Interviewer: The target is a phosphoglycerate mutase from Chloroflexota: MRMIKILLIRHGDTDYVNEALAGRIDSPLNAEGLVQSQRVAKALKHLSINAIYASPLKRTQQTAQPLAKFLRLDVKINHELNQVNFGDWQGLSFDELIQDPNWKIFQENPALAKIPGGEDGIMVRERVSTAILKLINQYPRDAVIAIFSHGSIIRHTISHLIGLSLENLNQIRIAPASITTLAISGNKGKLLHLNQELPVNWL

The starting nanobody, numbered sequentially along its chain, is: QVQLQESGGGLVQPGGSLRLSCAASGTGASLDFMGWYRQAPGKERELVASIFDDDNKIYAESVEGRFTISRDNVKNTLYLQMNSLKPEDTAMYYCRDEDTLSWGQGTQVTVSS

Modelled complex:
């Protein structure tokens, strides 16, 4: 049975994390994010990783760079792994967002939310799931692929592969620099580790 | 087990300087990936500075240009040179071994007029 393992890594901390919705705003890692990137690399450097992918944004590429250096691998850019286009919400603080009634709808069910100038949850799930399946089909059995992306994108990948609906999407916490591992055969996945933080955060 | 012991804290006037030390000992002790963190009363512990095995250094924006992290691999000691201290630098300062995830017990820095 062919089983490819993917390591889904959320970018490290930025000044937007927990403050404002960055979306596709190309914010870099802050100091904590750079330290987190080094922790990720040291945790993963002994694995036989076949390839490293990142979204086109600076924060994911910066997070991938220390691991790529340890393994002497290139960071391959995949544009379909990009963060949700949050349109007019991009740059708004979470204090501003909670006043928009569409924000509450998005939090409860991304499929039903209308994001002005942005992507809906169905569009995001379709592009992400297609990109992941296309990507893994390029590698032989038992390959290990590291993918650096965004919280929403990782949640969509998990939900697609283990069969969760979009209304459950935002019930999954994906922390900065966390590592989620899936084993994939065909269109189905087995969740091996979820939101593994370094160091471990039990709450 | 890695053991970390901070020293060098104290009371200092605004604009003053302090040098913190962190002595590392025990099984698995190294200075390859180390950090200084601080925690003010009622606040979360935050990164101040970090030093990597290739001698690259990262500083929090609030301290960049004023603080310098360094290490002495012969003495197995990590340092934080703190210049131009401000009242907002008042905190308990901790060293951390990022490879073993070990913390020191902390040393208090108080900056007051």
């Amino acid at each position: 049975m062919r089983m490819i393992k993917i390591l889904l890594i959320r970018h490290g901390d930025t000044d937007y994390v927990n403050e404002a919705l960055a979306g596709r705003i190309d914010s870099p890692l802050n100091a904590e994010g750079l330290v987190q990137s080094q922790r990720v690399a040291k945790a993963l450097k002994h694995l036989s990783i076949n390839a490293i992918y990142a979204s086109p944004l600076k924060r994911t590429q910066q997070t991938a760079q220390p691991l790529a250096k340890f393994l002497r691998l290139d960071v391959k850019i995949n544009h379909e792994l990009n963060q949700v286009n949050f349109g007019d919400w991009q740059g708004l603080s979470f204090d501003e967002l909670i006043q928009d009634p569409n924000w509450k709808i998005f939090q409860e069910n991304p499929a039903l939310a209308k994001i002005p100038g942005g992507e809906d949850g169905i569009m995001v799930r379709e592009r992400v799931s297609t990109a992941i399946l296309k990507l893994i089909n390029q590698y032989p059995r038992d390959a290990v692929i590291a993918i650096f992306s965004h919280g929403s994108i990782i949640r969509h990948t998990i939900s697609h592969l283990i069969g969760l609906s979009l209304e459950n999407l935002n019930q999954i916490r994906i922390a900065p620099a966390s590592i989620t591992t899936l084993a994939i055969s065909g269109n189905k996945g087995k969740l091996l580790h979820l939101n593994q933080e370094l160091p471990v955060n039990w709450l | 087990q890695v053991q970390l012991q901070e020293s060098g804290g104290g009371l200092v006037q605004p604009g003053g300087s302090l040098r913190l030390s962190c002595a590392a000992s025990g099984t698995g002790a190294s200075l390859d990936f180390m950090g200084w963190y601080r925690q003010a009363p009622g606040k979360e512990r935050e990164l101040v500075a970090s030093i990597f095995d290739d001698d690259n250094k990262i500083y929090a924006e609030s301290v960049e240009g004023r603080f310098t992290i360094s290490r002495d691999n012969v003495k197995n000691t990590l340092y934080l040179q703190m210049n131009s201290l401000k009242p907002e630098d008042t905190a308990m300062y901790y060293c951390r071994d990022e490879d073993t995830l070990s913390w020191g017990q902390g040393t208090q820095v108080t900056v007051s007029s």

Designer: Every structure and binding effect here is inferred by computation, not observed.

Interviewer: True or false: swapping the binder's Asp32 to Glu, Phe33 to Gln and Ser50 to Val would favor binding.

Designer: False; predicted binding is about unchanged, so the start remains the running best. In CDR1, Glu32 gains a salt bridge to target Lys42. Gln33 hydrogen-bonds to target Val35's backbone but loses the ring's packing against Arg39 and Lys42. Val50 in CDR2 settles against Val35, while binder Glu98 loses its bridge to Arg39. Gains and losses may cancel.

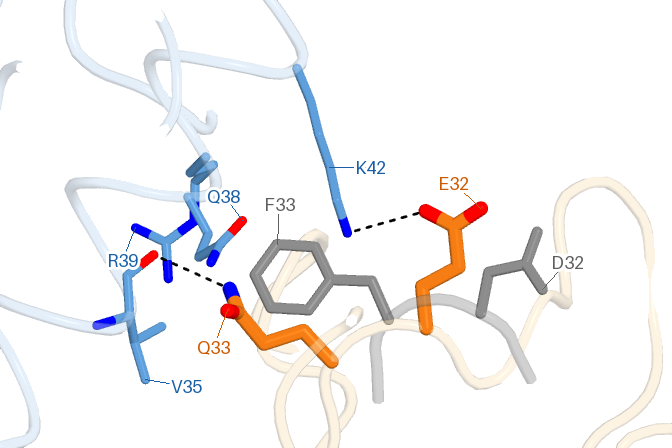
Phe33 to Gln and Asp32 to Glu, with old side chains gray, new ones orange, and target Val35, Gln38, Arg39 and Lys42 blue. Throughout, dashed lines are the polar contacts of just the one model drawn; the text goes by what most predictions agree on, which may be fewer bonds.

Interviewer: How do Phe52 to Gln, Tyr59 to Val and Glu98 to Trp alter the interaction?

Designer: It is predicted to diminish greatly, with no reliable pose. Phe52 in CDR2 lay against target Val35 and Gln38, while Tyr59 only grazed Ala31. Tryptophan cannot replace the salt bridge from CDR3's Glu98 to target Arg39, which may contribute.

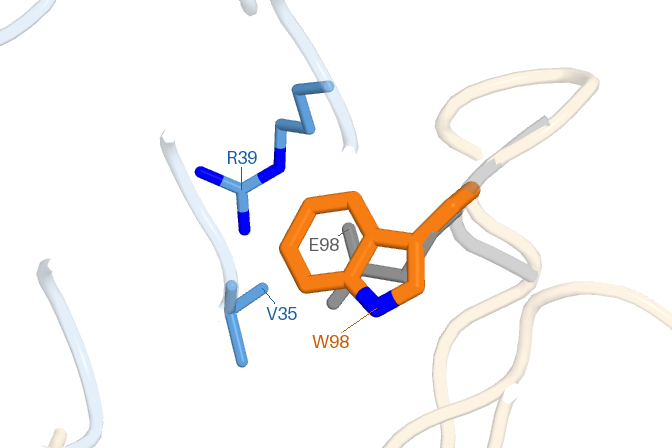
Glu98 to Trp, overlaid on the earlier pose, near target Val35 and Arg39.

Interviewer: Verdict on Phe52 to Thr with Glu98 to Gln?

Designer: Beneficial in the prediction, and this becomes the running best. Thr52 keeps contact with target Gln38. Gln98 trades the salt bridge for a backbone hydrogen bond with Arg39 and packing against Val35. The pose shifts: binder Asp54 leaves target Lys69 and joins Asp53 in pairing with Lys45. The smaller residue 52 may allow this, but neither swap is isolated.

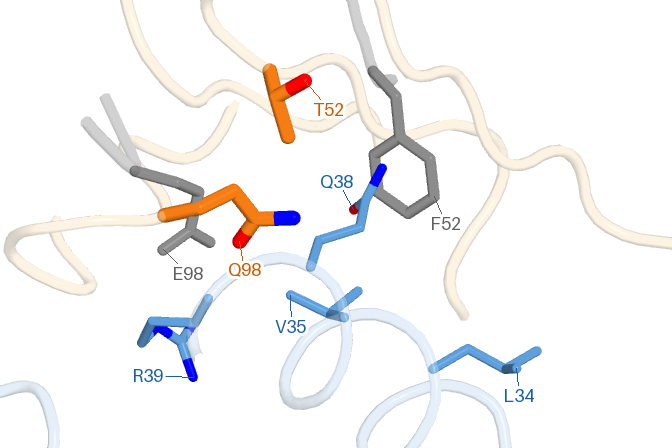
Glu98 to Gln and Phe52 to Thr, with target Leu34, Val35, Gln38 and Arg39.

Interviewer: Claim: a candidate with Phe33 to Tyr and Asp53 to Gly binds about as well as the running best.

Designer: False; it is predicted to bind far worse, and cannot be placed with confidence. Tyrosine adds a hydroxyl to a ring nestled against target Val35, Gln38, Arg39 and Lys42. Glycine removes the CDR2 charge that paired with Lys45. Either could be costly.

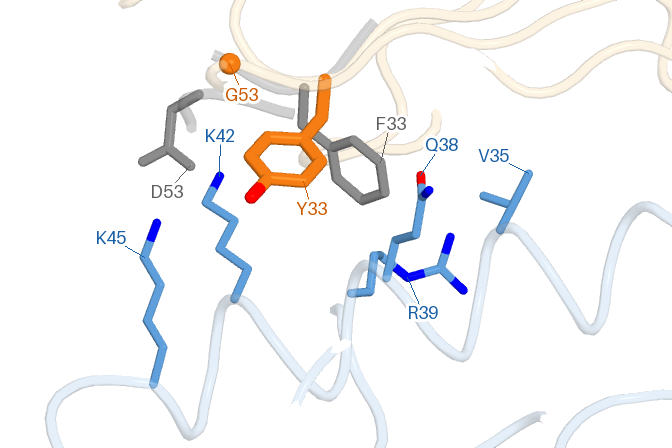
Phe33 to Tyr and Asp53 to Gly, with target Val35, Gln38, Arg39, Lys42 and Lys45.

Interviewer: Is Phe33 to Tyr with Asp53 to Ser an upgrade?

Designer: No, it's a large predicted downgrade, again without a dependable pose. Serine can hydrogen-bond but offers target Lys45 no charge, and the tyrosine remains a suspect.

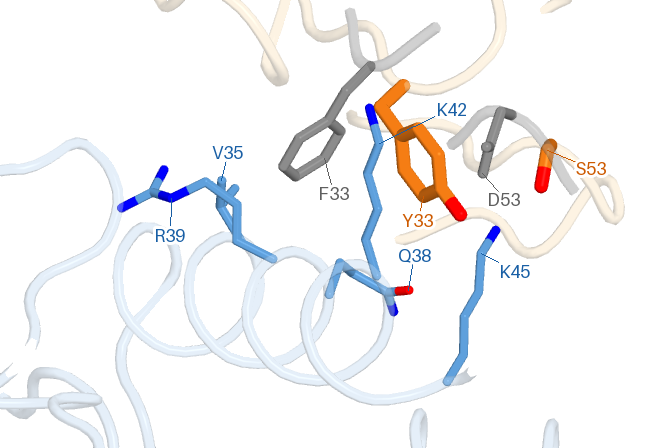
Phe33 to Tyr and Asp53 to Ser, with target Val35, Gln38, Arg39, Lys42 and Lys45.

Interviewer: True or false: Phe33 to Asp with Asp53 to Glu would favor binding.

Designer: False; it is expected to disfavor binding strongly, and the pose is uncertain. Glu53 keeps its charge, though with longer reach. Asp33 puts a carboxylate where the ring covered target Val35, probably a poor exchange despite the basic residues nearby.

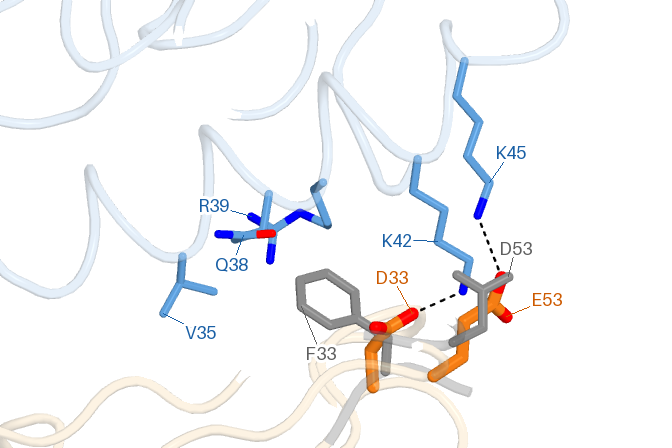
Phe33 to Asp and Asp53 to Glu, with target Val35, Gln38, Arg39, Lys42 and Lys45.

Interviewer: What do Thr52 to Asp and Asp54 to Gly do to the interaction?

Designer: They enhance it in the model, and both carry forward. Asp52 adds a hydrogen bond to its packing against target Gln38. Gly54 gives up contact with Lys45 and Phe70, but may let CDR2 bend more easily. Binder Tyr37 and Asn56 gain hydrogen bonds to target Glu32 and Lys69 respectively, although binder Ser50 and Asn56 each lose one to Gln38.

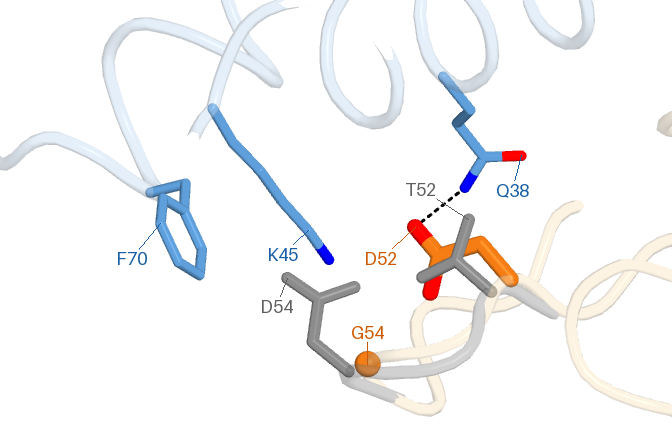
Thr52 to Asp and Asp54 to Gly, with target Gln38, Lys45 and Phe70.

Interviewer: Your verdict on Ile58 to His, Arg96 to Lys and Gln98 to Ile?

Designer: Highly detrimental, by prediction, with no trustworthy pose. Ile58 in CDR2 rested on target Leu34, Val35 and Gln38, a largely greasy patch that may suit histidine less. Arg96 in CDR3 bridged to target Glu32, and lysine keeps the charge but changes the geometry. Ile98 also removes an amide beside Arg39.

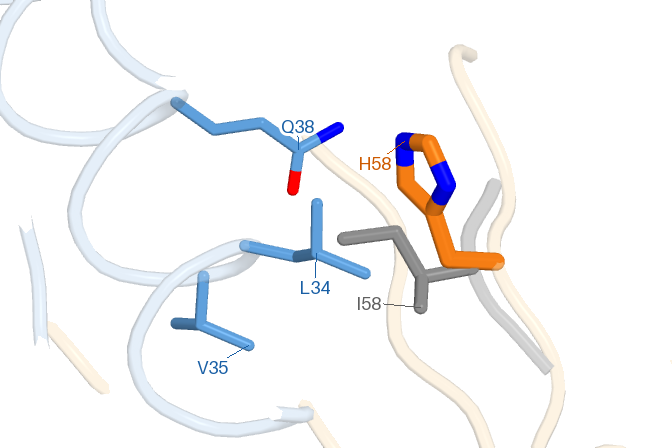
Ile58 to His, overlaid on the earlier pose, with target Leu34, Val35 and Gln38.

Interviewer: Claim: with Ser30 to Asn and Lys57 to Pro, binding is about equal to the running best's.

Designer: True, as modelled, and neither is kept. These CDR1 and CDR2 positions have no lasting target contact before or after. Binder Asp99 loses some packing against target Lys42, apparently at little cost.

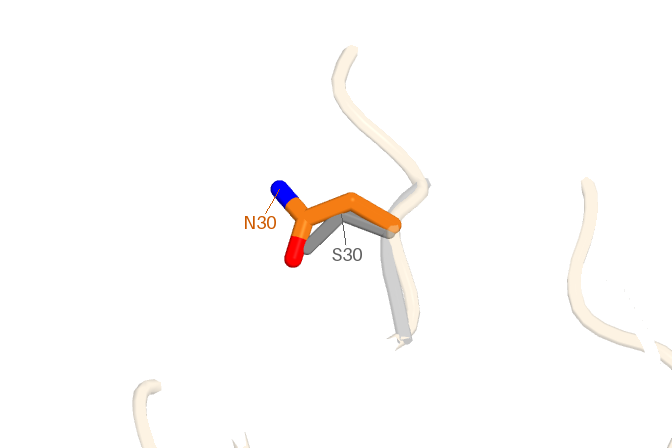
Ser30 to Asn, with no target residue near enough to draw.

Interviewer: Would Phe33 to Ile with Asp52 to Ser be an upgrade?

Designer: No, a predicted downgrade. Ile33 reaches target Lys42 but leaves Val35, as does binder Ile58. Ser52 still touches Gln38 without the hydrogen bond, and binder Tyr37 loses its bond to target Glu32. New bonds from binder Asp32 to Lys42 and binder Ser50 to Gln38 seem not to compensate.

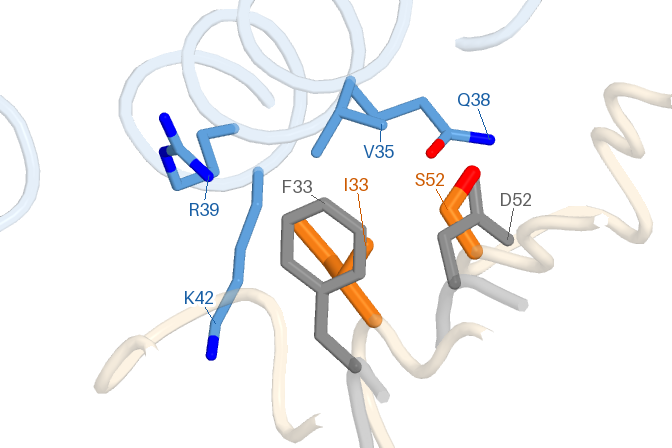
Phe33 to Ile and Asp52 to Ser, with target Val35, Gln38, Arg39 and Lys42.

Interviewer: True or false: Phe33 to Tyr, Asp53 to Ser and Gln98 to Gly would favor binding.

Designer: False; predicted binding falls sharply, and no clear pose emerges. The first two swaps already fared badly together, and glycine removes the side chain lying against target Val35.

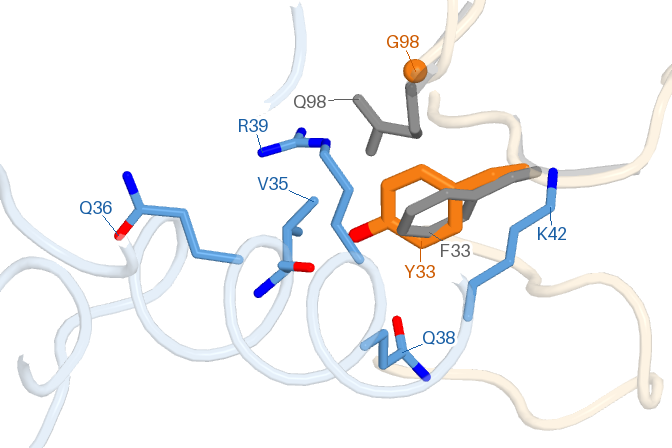
Phe33 to Tyr and Gln98 to Gly, overlaid on the earlier pose, with target Val35, Gln38, Arg39 and Lys42.

Interviewer: How do Asn56 to Ser and Asp99 to Gly change the interaction?

Designer: It is greatly diminished in the prediction, which yields no firm placement. Asn56 in CDR2 hydrogen-bonded to target Lys69, which serine may be too short to reach. In CDR3, glycine erases Asp99's packing and salt bridge with target Lys42.

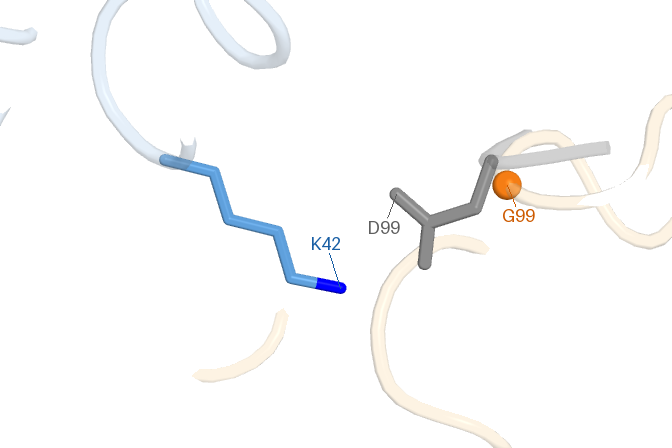
Asp99 to Gly, overlaid on the earlier pose, with target Lys42.

Interviewer: Verdict on Asp53 to Ser with Gln98 to Leu?

Designer: Very detrimental, as computed, with the pose unresolved. Serine forfeits the bridge to target Lys45, this time with binder Phe33 intact. Leucine might suit target Val35, but it puts a nonpolar group beside charged Arg39.

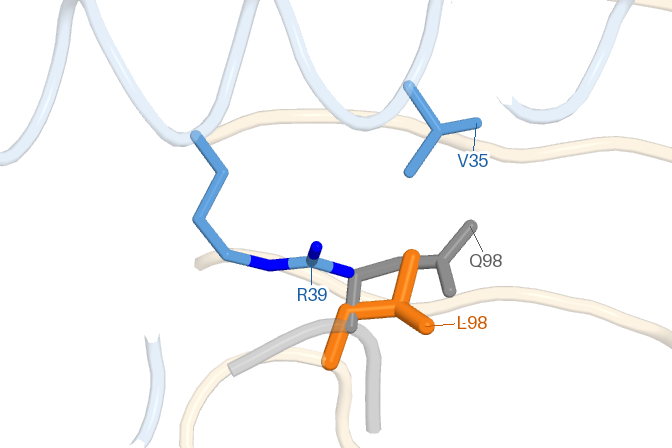
Gln98 to Leu, with target Val35 and Arg39.

Interviewer: Claim: Phe33 to Ser with Ile58 to Glu leaves binding about equal.

Designer: False; this candidate is expected to bind far worse and has no convincing pose. Both original side chains covered target Val35 and Gln38. A small polar residue and a charged one probably dismantle that hydrophobic cover.

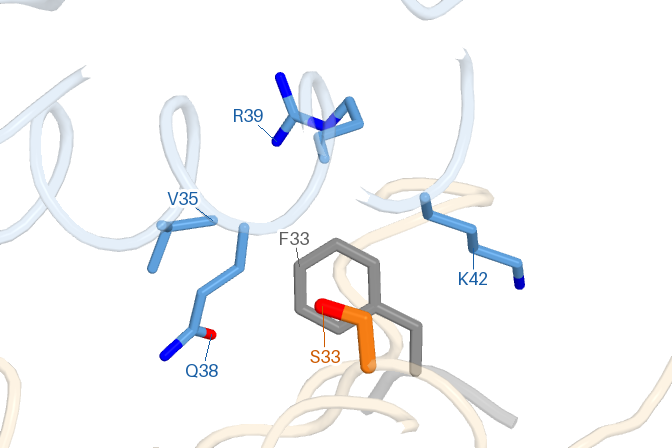
Phe33 to Ser, with target Val35, Gln38, Arg39 and Lys42.

Interviewer: Do Asp32 to Tyr, Asp52 to Asn and Gln98 to Trp make an upgrade?

Designer: No, a steep predicted downgrade, with docking left uncertain. Binder Asp32 only brushed target Lys42, and asparagine could in principle still hydrogen-bond to Gln38. Tryptophan crowding target Val35 and Arg39 is a plausible but unproven cause.

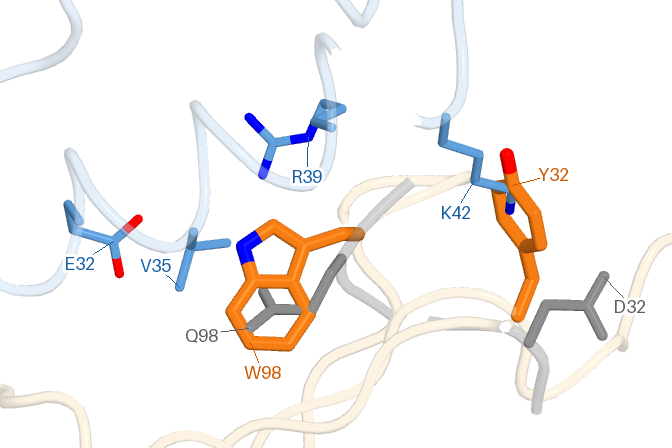
Gln98 to Trp and Asp32 to Tyr, overlaid on the earlier pose, with target Glu32, Val35, Arg39 and Lys42.

Interviewer: True or false: Ala29 to Ser, Ser30 to Asn and Met34 to Ala would favor binding.

Designer: True, in the prediction, and all three enter the running best. None of these CDR1 positions holds a target contact before or after, and binder Leu47 loses its packing against target Val35, so contacts don't explain the gain. The loop's shape may be affected.

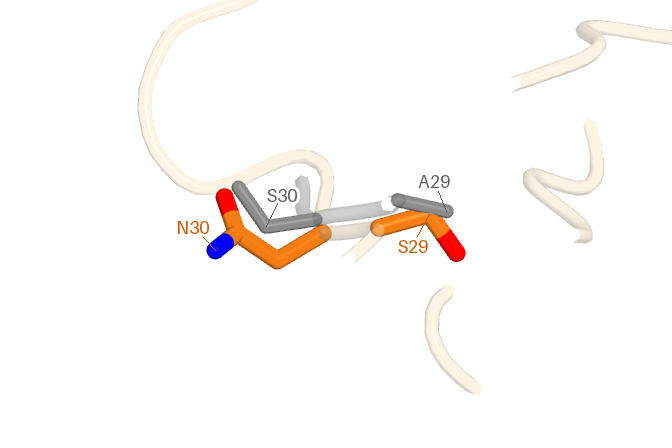
Ala29 to Ser and Ser30 to Asn, with no target residue within drawing range.

Interviewer: How do Phe33 to Tyr, Asp53 to Glu and Ile58 to Gly affect the interaction?

Designer: Predicted binding drops greatly, without a credible pose. Glycine strips away the packing against target Leu34, Val35 and Gln38. The other swaps may disturb the fit at Val35 and Lys45, and both appeared in earlier poor candidates.

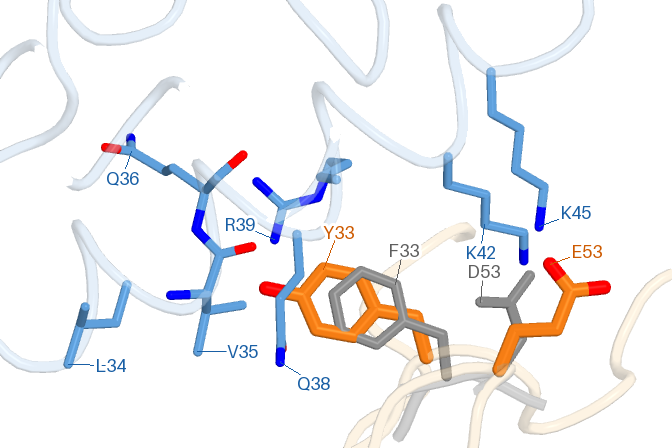
Phe33 to Tyr and Asp53 to Glu, overlaid on the earlier pose, with target Val35, Gln38, Arg39, Lys42 and Lys45.

Interviewer: Which design is best overall?

Designer: The one carrying Ser29, Asn30, Ala34, Asp52, Gly54 and Gln98. It has a confidently modelled interface and is predicted to bind far better than the start: QVQLQESGGGLVQPGGSLRLSCAASGTGSNLDFAGWYRQAPGKERELVASIDDGDNKIYAESVEGRFTISRDNVKNTLYLQMNSLKPEDTAMYYCRDQDTLSWGQGTQVTVSS

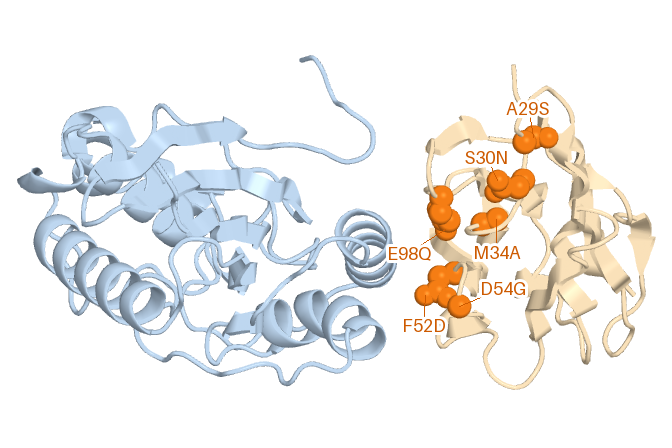
The final complex, with the target pale blue, the binder pale orange and side chains that differ from the start as orange spheres.

Interviewer: What does this target want from a binder?

Designer: The predictions favor hydrophobic cover on its helix around Leu34, Val35 and Gln38, supplied by binder Phe33 and Ile58. Around that, they favor binder Asp53 and Asp99 facing target Lys45 and Lys42, Asp52 bonding to target Gln38, and Asn56 reaching target Lys69. Binder Tyr37 and Arg96 engage target Glu32, while Gln98 fits between target Val35 and Arg39.

They disfavor nonpolar replacements or glycine at binder position 98, and changes to Asp53, Ile58 or Asp99. At position 33, only glutamine appears in a candidate that holds level. Since the swaps all come in groups, these preferences are inferences about individual residues.